Substitutions in a nanobody against bacterial thioredoxin

The target is bacterial thioredoxin: MVEVITEQNFDKVVMGADLPVLVDFYATWCGPCKQMAPVIEELSEDLEGKALFGKVNVDENINLAQRYKIMQVPTFLFVKDGKVMSRETGGISKEELAEELGVWL

The starting nanobody, numbered sequentially rather than by an antibody scheme, is: QVQLVESGGGSVQAGGSLRLSCAASGKVSNINIFGWFRQAPGKEREGVAALLRRDGSTYYADSVKGRFTVSLDNAKNTVYLQMNSLKPEDTALYYCAATAFFSGDPLSADEYSYWGQGTQVTVSA

The two are predicted to dock like this:
């Protein structure tokens, strides 16, 4: 399950999480973002109970995107224990996302 | 809403220089990327230069590398294109563009949401 993240719930859901969180910053007009959405959903099912997954629409959450200096979509933030551990920009494979997230599991 | 107004175009001999300006107004705080594009008669609009506002990273078309420089004055919300060693092939209508986010090539016109009206640059042999 990929949770919808906004400026209002980000700190509680992402920074306050007990599990590592992958956050997908996306836009509805972004082709690579659309291609990544089913990949992220599948990964969220594979890692149920081990990691949390969220998505942020950058056009609806501009202040949050600016806070994390998001300029290119998609951008994936990997968050653990309230800290951004790493980030990846652009479309990447399910395997690459899983490997990066696995470092933090 | 963001408005972009270009200025500084004109006629110049080959080998000369021009500096284009693009003044941005409105909700400029949301803009992360500025671009310069050009379109010659009978040709498609092509990307010339782009600048990422936050870190100052720049991108240039191969045809202008080493001759053109894009820069930004954040205090004035004005982006510049310094064009040196101009060639007749640089003759075109030059457009300023801006957008909040991009997903692909910062020199692709499809990435940009806001556009100016253009300023003409003519380079004589």

All structures and binding effects described here are predicted by computation, and none has been measured.

The model suggests that the first trial, Leu52→Val/Phe101→Leu/Ser103→Pro, leaves affinity lower than before. It shrinks hydrophobic side chains in the binder's CDR2 and CDR3 loops and stiffens CDR3 with proline. Neither design can be placed reliably on the target, so contacts cannot explain the loss. The starting design remains the running best.

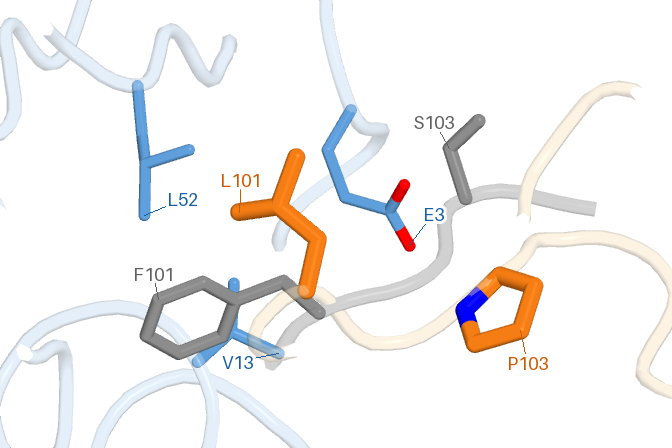
Phe101→Leu/Ser103→Pro near the target's Glu3, Val13 and Leu52, with the old binder laid onto the new pose, old side chains gray, new ones orange and target residues blue. In every panel, a dashed line is a polar contact in that particular model; the text counts only contacts that most of the models share.

The predicted binding call for Ser29→Tyr/Asn32→Leu/Asp55→Trp is a loss. Small polar residues in CDR1 and CDR2 become bulkier and more hydrophobic, but no dependable binding mode emerges, and the set is dropped.

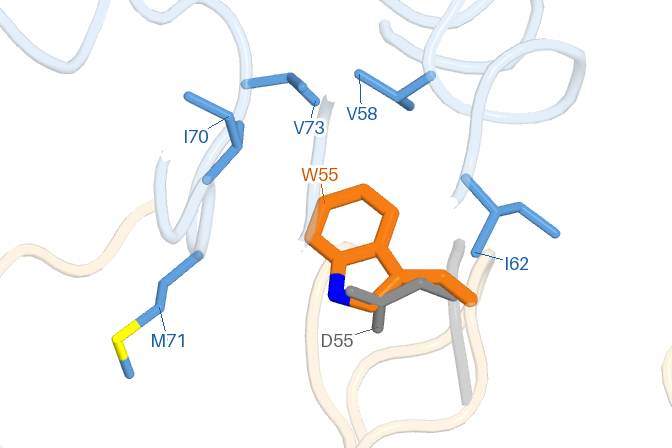
Asp55→Trp near the target's Val58, Ile62, Ile70, Met71 and Val73, with the old binder laid onto the new pose.

For Phe102→Leu, computed binding is weakened relative to the running best. This CDR3 substitution removes an aromatic ring while staying hydrophobic. The ring may be useful, though the placement is too uncertain to show why. Phenylalanine stays.

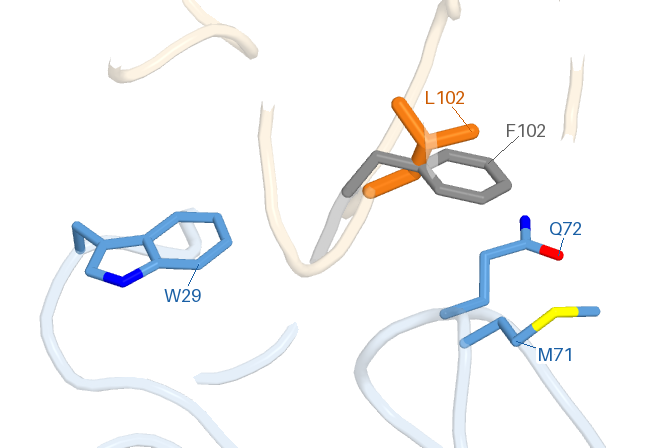
Phe102→Leu with the target's Trp29, Met71 and Gln72.

With Ser29→Asp/Phe101→Trp/Ser103→Asp in place, the modelled binder appears to underperform the running best. Added negative charge in CDR1 and CDR3 and a larger ring at 101 leave the docking unresolved, and none is kept.

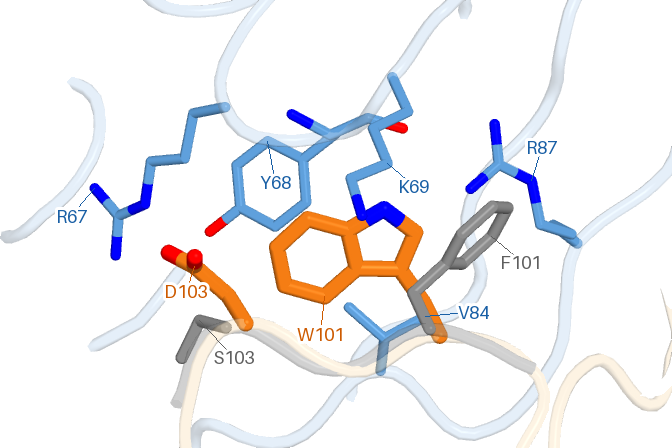
Phe101→Trp/Ser103→Asp near the target's Arg67, Tyr68, Lys69, Val84 and Arg87, with the old binder laid onto the new pose.

Under Leu52→Tyr/Phe101→Val/Phe102→Asp, predicted affinity moves downward. CDR2 gains a ring while CDR3 gives up both of these phenylalanines, and with them much nonpolar surface. There is still no trustworthy interface to interpret, and the variant is discarded.

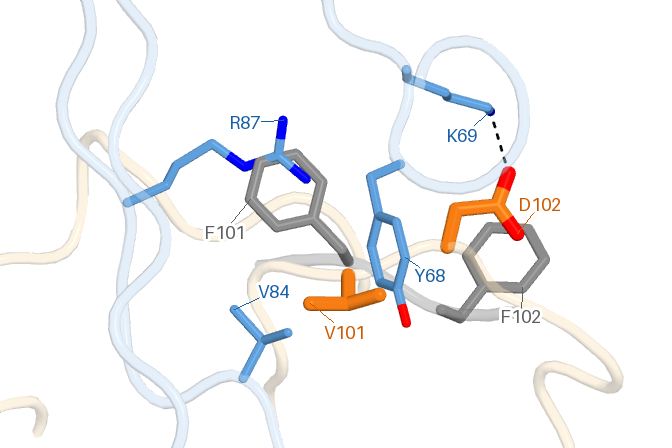
Phe101→Val/Phe102→Asp near the target's Tyr68, Lys69, Val84 and Arg87, with the old binder laid onto the new pose.

According to the structural model, Ser29→Ile/Asp55→Leu/Phe102→Arg decreases binding. CDR1 and CDR2 become more hydrophobic, and a flexible cation replaces a CDR3 ring. The binder's position remains uncertain, and the starting design stands.

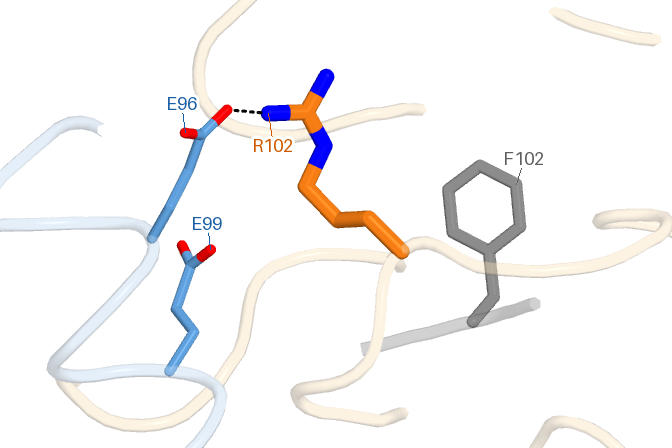
Phe102→Arg near the target's Glu96 and Glu99, with the old binder laid onto the new pose.

The model suggests that Asn30→His/Arg54→Thr/Phe101→Leu lowers affinity. The set alters all three CDRs, removing a positive charge from CDR2 and a ring from CDR3. It yields no credible complex from which to assign blame and is set aside.

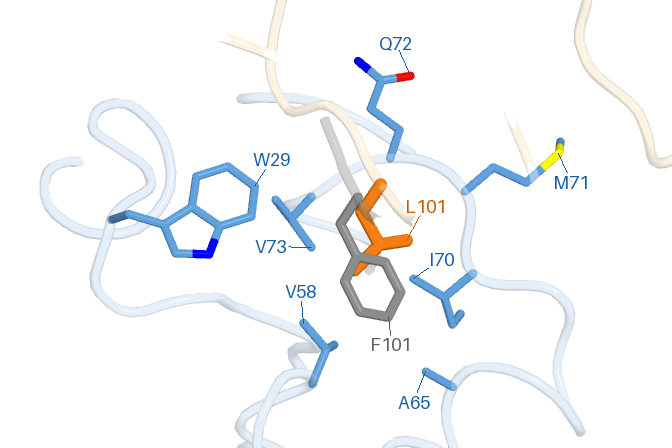
Phe101→Leu with the target's Trp29, Val58, Ala65 and Ile70 through Val73.

For Ala100→Tyr/Phe102→Tyr/Glu111→Gln, all in CDR3, the predicted call is a gain, and a defined complex appears for the first time. The binder's Tyr100 rests against the target's helical Gln66, and its Gln111 against the target's Trp29. The binder's Tyr102 lies on the target's Met71 and Gln72 and forms backbone-to-backbone hydrogen bonds with Met71 and Val73. Such pairing can hold two loops in register, while flat rings cover the neighboring side chains. No single substitution can be credited, and all three enter the running best.

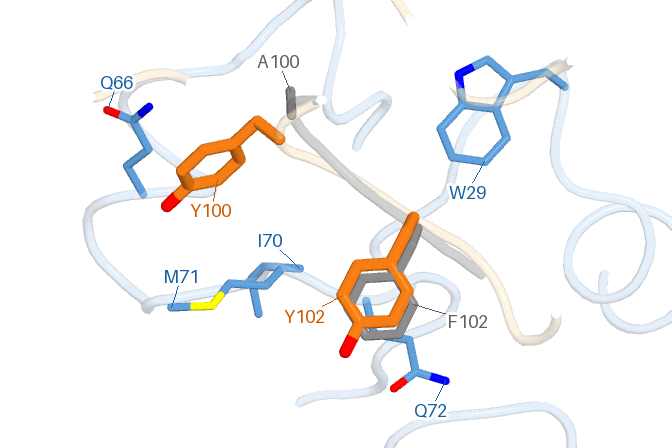
Phe102→Tyr/Ala100→Tyr with the target's Trp29, Gln66, Ile70, Met71 and Gln72.

For Asp110→Glu, computed binding is improved, and the substitution is kept. This CDR3 side chain retains its charge and grows by a methylene, yet it only grazes the target's Trp29 both before and after. Elsewhere, the binder's Asn30 gains a hydrogen bond to the target's Gln66. The benefit may therefore come from a small adjustment in how the binder sits.

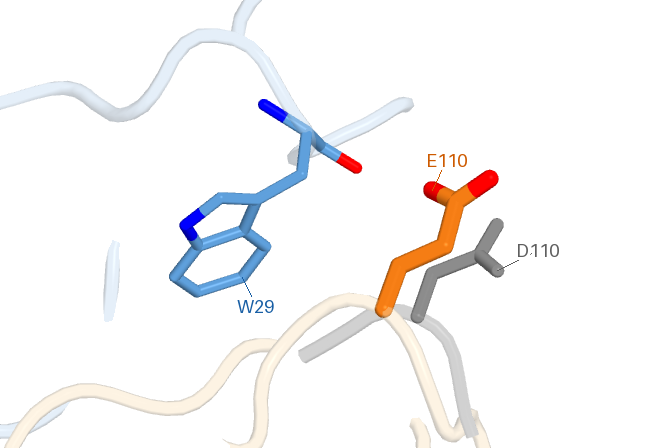
Asp110→Glu with the target's Trp29.

With Asn30→Leu/Gly104→Glu in place, the binder is predicted to fall far short of the running best, and the defined complex is lost. The binder's Asn30 donates or accepts a hydrogen bond at the target's Gln66, which a leucine side chain cannot do. Its Gly104, which brushes the target's Gln72, acquires a charged side chain. Either change could be responsible, and the pair is rejected.

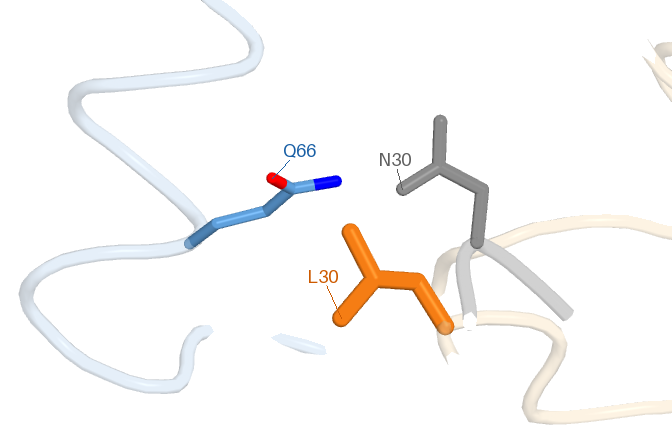
Asn30→Leu with the target's Gln66, the variant laid onto the earlier design's pose.

Under Arg54→Lys/Gly104→Ser, modelled affinity drops steeply, and the binder no longer docks convincingly. Its Arg54, in CDR2, lies against the target's Met71 in the running best. Lysine keeps the charge but lacks the flat guanidinium group, while serine restricts the backbone at 104, beside the target's Gln72. The trial cannot separate these effects, and neither substitution is retained.

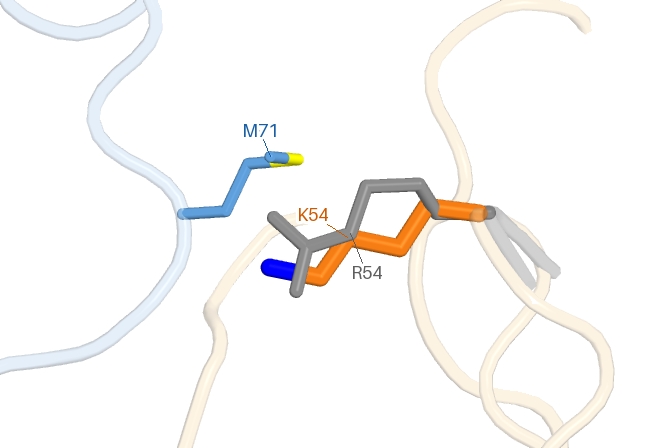
Arg54→Lys with the target's Met71, the variant laid onto the earlier design's pose.

According to the structural model, Phe34→Tyr/Pro106→Leu increases binding, and both are carried forward. Neither position, in CDR1 and CDR3 respectively, touches the target consistently before or after, so direct contacts do not explain the gain. Replacing proline frees the backbone and tyrosine adds a hydroxyl, either of which might help the loops settle.

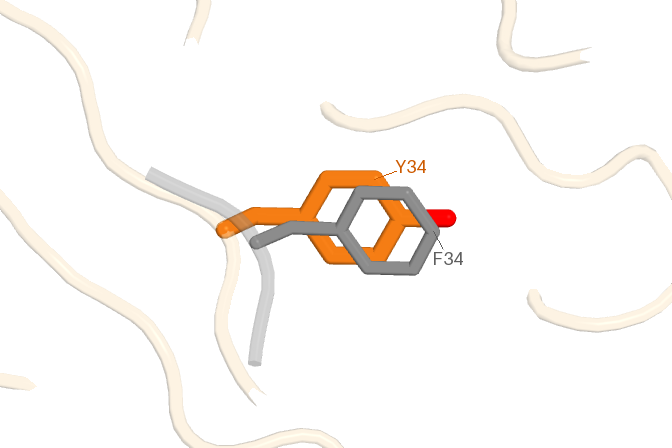
Phe34→Tyr, with no target residue close enough to be drawn.

The model suggests that Tyr100→Ala/Tyr102→Phe/Gln111→Glu, which restores three starting residues, leaves affinity lower, so the running best is unchanged. The binder's Phe102 keeps the backbone hydrogen bonds and packing of Tyr102, and its Glu111 still meets the target's Trp29. Position 100 changes most: tyrosine now covers the target's Gln66 and Met71, whereas alanine only skims Met71. The binder's Phe101 also loses the target's Ile62 and its Glu110 loses Trp29, although its Arg54 regains contact with Met71. The missing ring at 100 is a plausible cause, but is not tested alone. The complex survives the reversal, which suggests that the substitutions adopted since also support it.

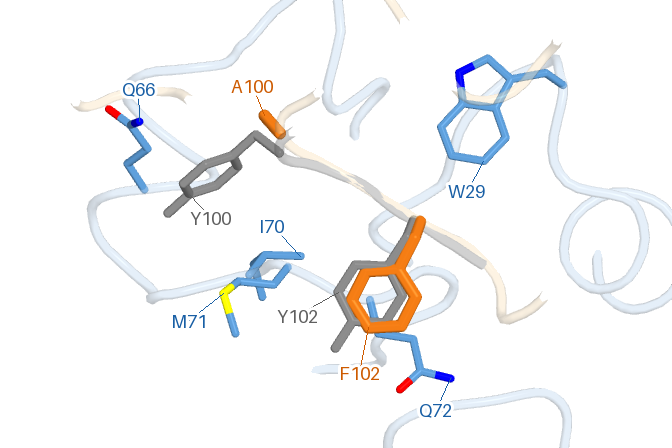
Tyr102→Phe/Tyr100→Ala with the target's Trp29, Gln66, Ile70, Met71 and Gln72.

The predicted call for Gln111→Ile is a large loss, with no reliable placement remaining, and glutamine stays. The binder's Gln111 lies against the target's Trp29, as glutamate does in the previous trial. Both have an unbranched stem and a polar tip. Isoleucine branches next to the backbone and is wholly nonpolar, so it may fit poorly or disturb CDR3, even beside a hydrophobic indole ring.

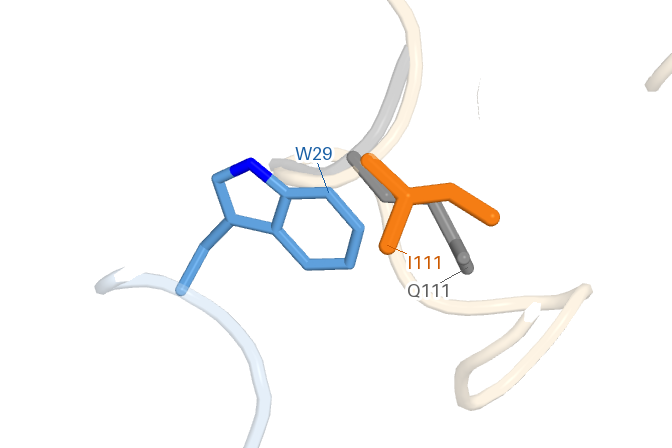
Gln111→Ile with the target's Trp29, the variant laid onto the earlier design's pose.

For Tyr102→His/Gln111→Phe, computed binding is greatly weakened. The docking becomes uncertain and the pair is dropped. Histidine could in principle keep the backbone bonds to the target's Met71 and Val73, but it offers a smaller, more polar ring to Met71 and Gln72. Phenylalanine again puts a nonpolar residue at the position facing the target's Trp29. This fits a preference for a polar tip at 111, though the histidine may also contribute.

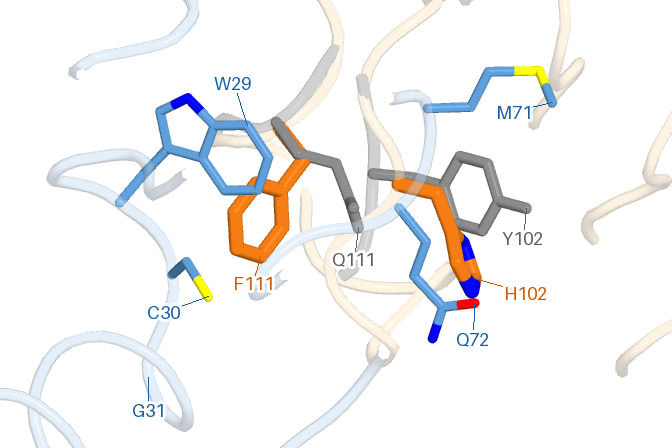
Tyr102→His/Gln111→Phe with the target's Trp29, Cys30, Gly31, Met71 and Gln72, the variant laid onto the earlier design's pose.

With Asn30→Arg/Phe101→Tyr/Tyr102→Trp in place, the modelled binder greatly underperforms the running best and loses its defined position, so none is kept. The binder's Phe101 normally nestles among the target's Trp29, Val58, Ile62, Ala65, Ile70 and Met71, a hydrophobic pocket where a hydroxyl could be costly to bury. Tryptophan at 102 may crowd the backbone pairing. The binder's Asn30 by now makes only marginal contact with the target's Gln66, but the long, charged arginine cannot be ruled out as a cause.

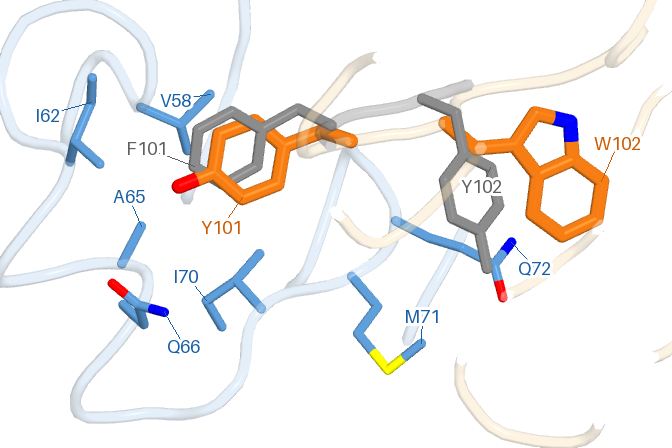
Phe101→Tyr/Tyr102→Trp with the target's Val58, Ile62, Ala65, Gln66, Ile70, Met71 and Gln72.

Under Ile33→Val/Gly104→Glu/Asp105→Leu, predicted affinity moves upward, and all three join the running best. The binder's Gly104 only brushes the target's Gln72 and its Asp105 has no lasting contact, whereas Glu104 and Leu105 both lie against the target's Pro32. Leucine and the methylene stem of glutamate suit proline's nonpolar ring, so the wider interface may explain the gain. Position 33, in CDR1, stays out of steady contact. Gly104→Glu earlier accompanied a large loss, which now seems more likely to reflect Asn30→Leu or the different surrounding sequence.

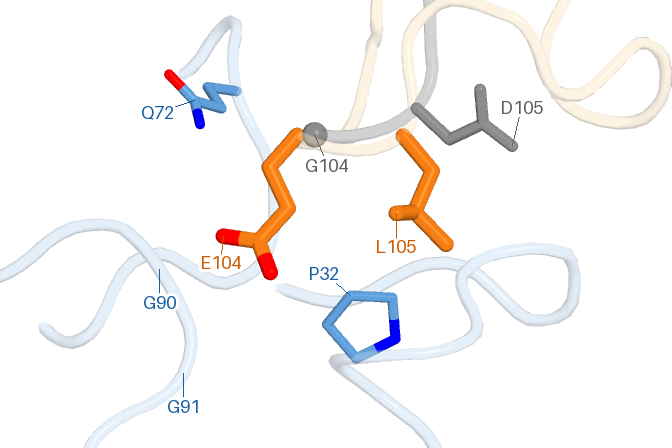
Gly104→Glu/Asp105→Leu with the target's Pro32, Gln72, Gly90 and Gly91.

This last variant is the best overall, predicted to bind far better than the start, with an interface modelled at moderate confidence: QVQLVESGGGSVQAGGSLRLSCAASGKVSNINVYGWFRQAPGKEREGVAALLRRDGSTYYADSVKGRFTVSLDNAKNTVYLQMNSLKPEDTALYYCAATYFYSELLLSAEQYSYWGQGTQVTVSA

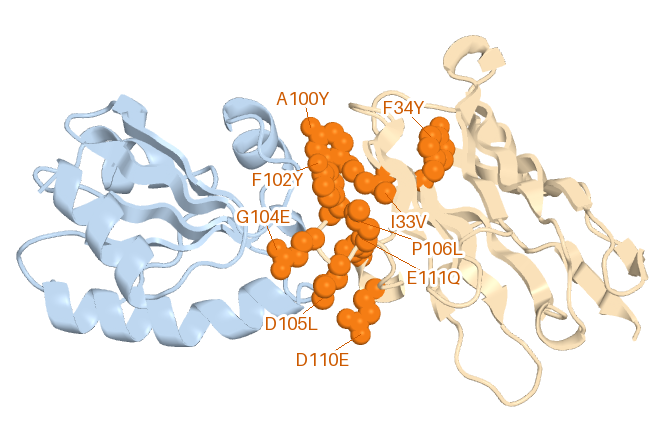
The whole final complex, with the target pale blue, the binder pale orange and side chains that differ from the start as orange spheres.

The predictions favor a binder that meets this target mainly through CDR3. At its center, Phe101 fills the hydrophobic pocket running from the target's Trp29 to Met71. Position 102 pairs its backbone with the target's Met71 and Val73 and suits a six-membered aromatic ring, with tyrosine and phenylalanine making the same contacts. The binder's Tyr100 spreads a broad ring over the target's Gln66 and Met71, and Asn32 of CDR1 also touches Met71. At the margins, the favored design sets Glu104 and Leu105 against the target's Pro32, and the unbranched, polar-tipped Glu110 and Gln111 against its Trp29.

The clearest predicted changes to avoid, each tested alone, are isoleucine at binder position 111 and, in the poorly placed starting design, leucine at 102. Every variant that replaces the binder's Phe101 or Asn30 also fares worse, as do those with a charged, smaller or larger ring-bearing residue at 102 in place of phenylalanine or tyrosine, though always alongside other substitutions. The computed results thus favor keeping the aromatic core and its backbone pairing intact while extending contact at the edges.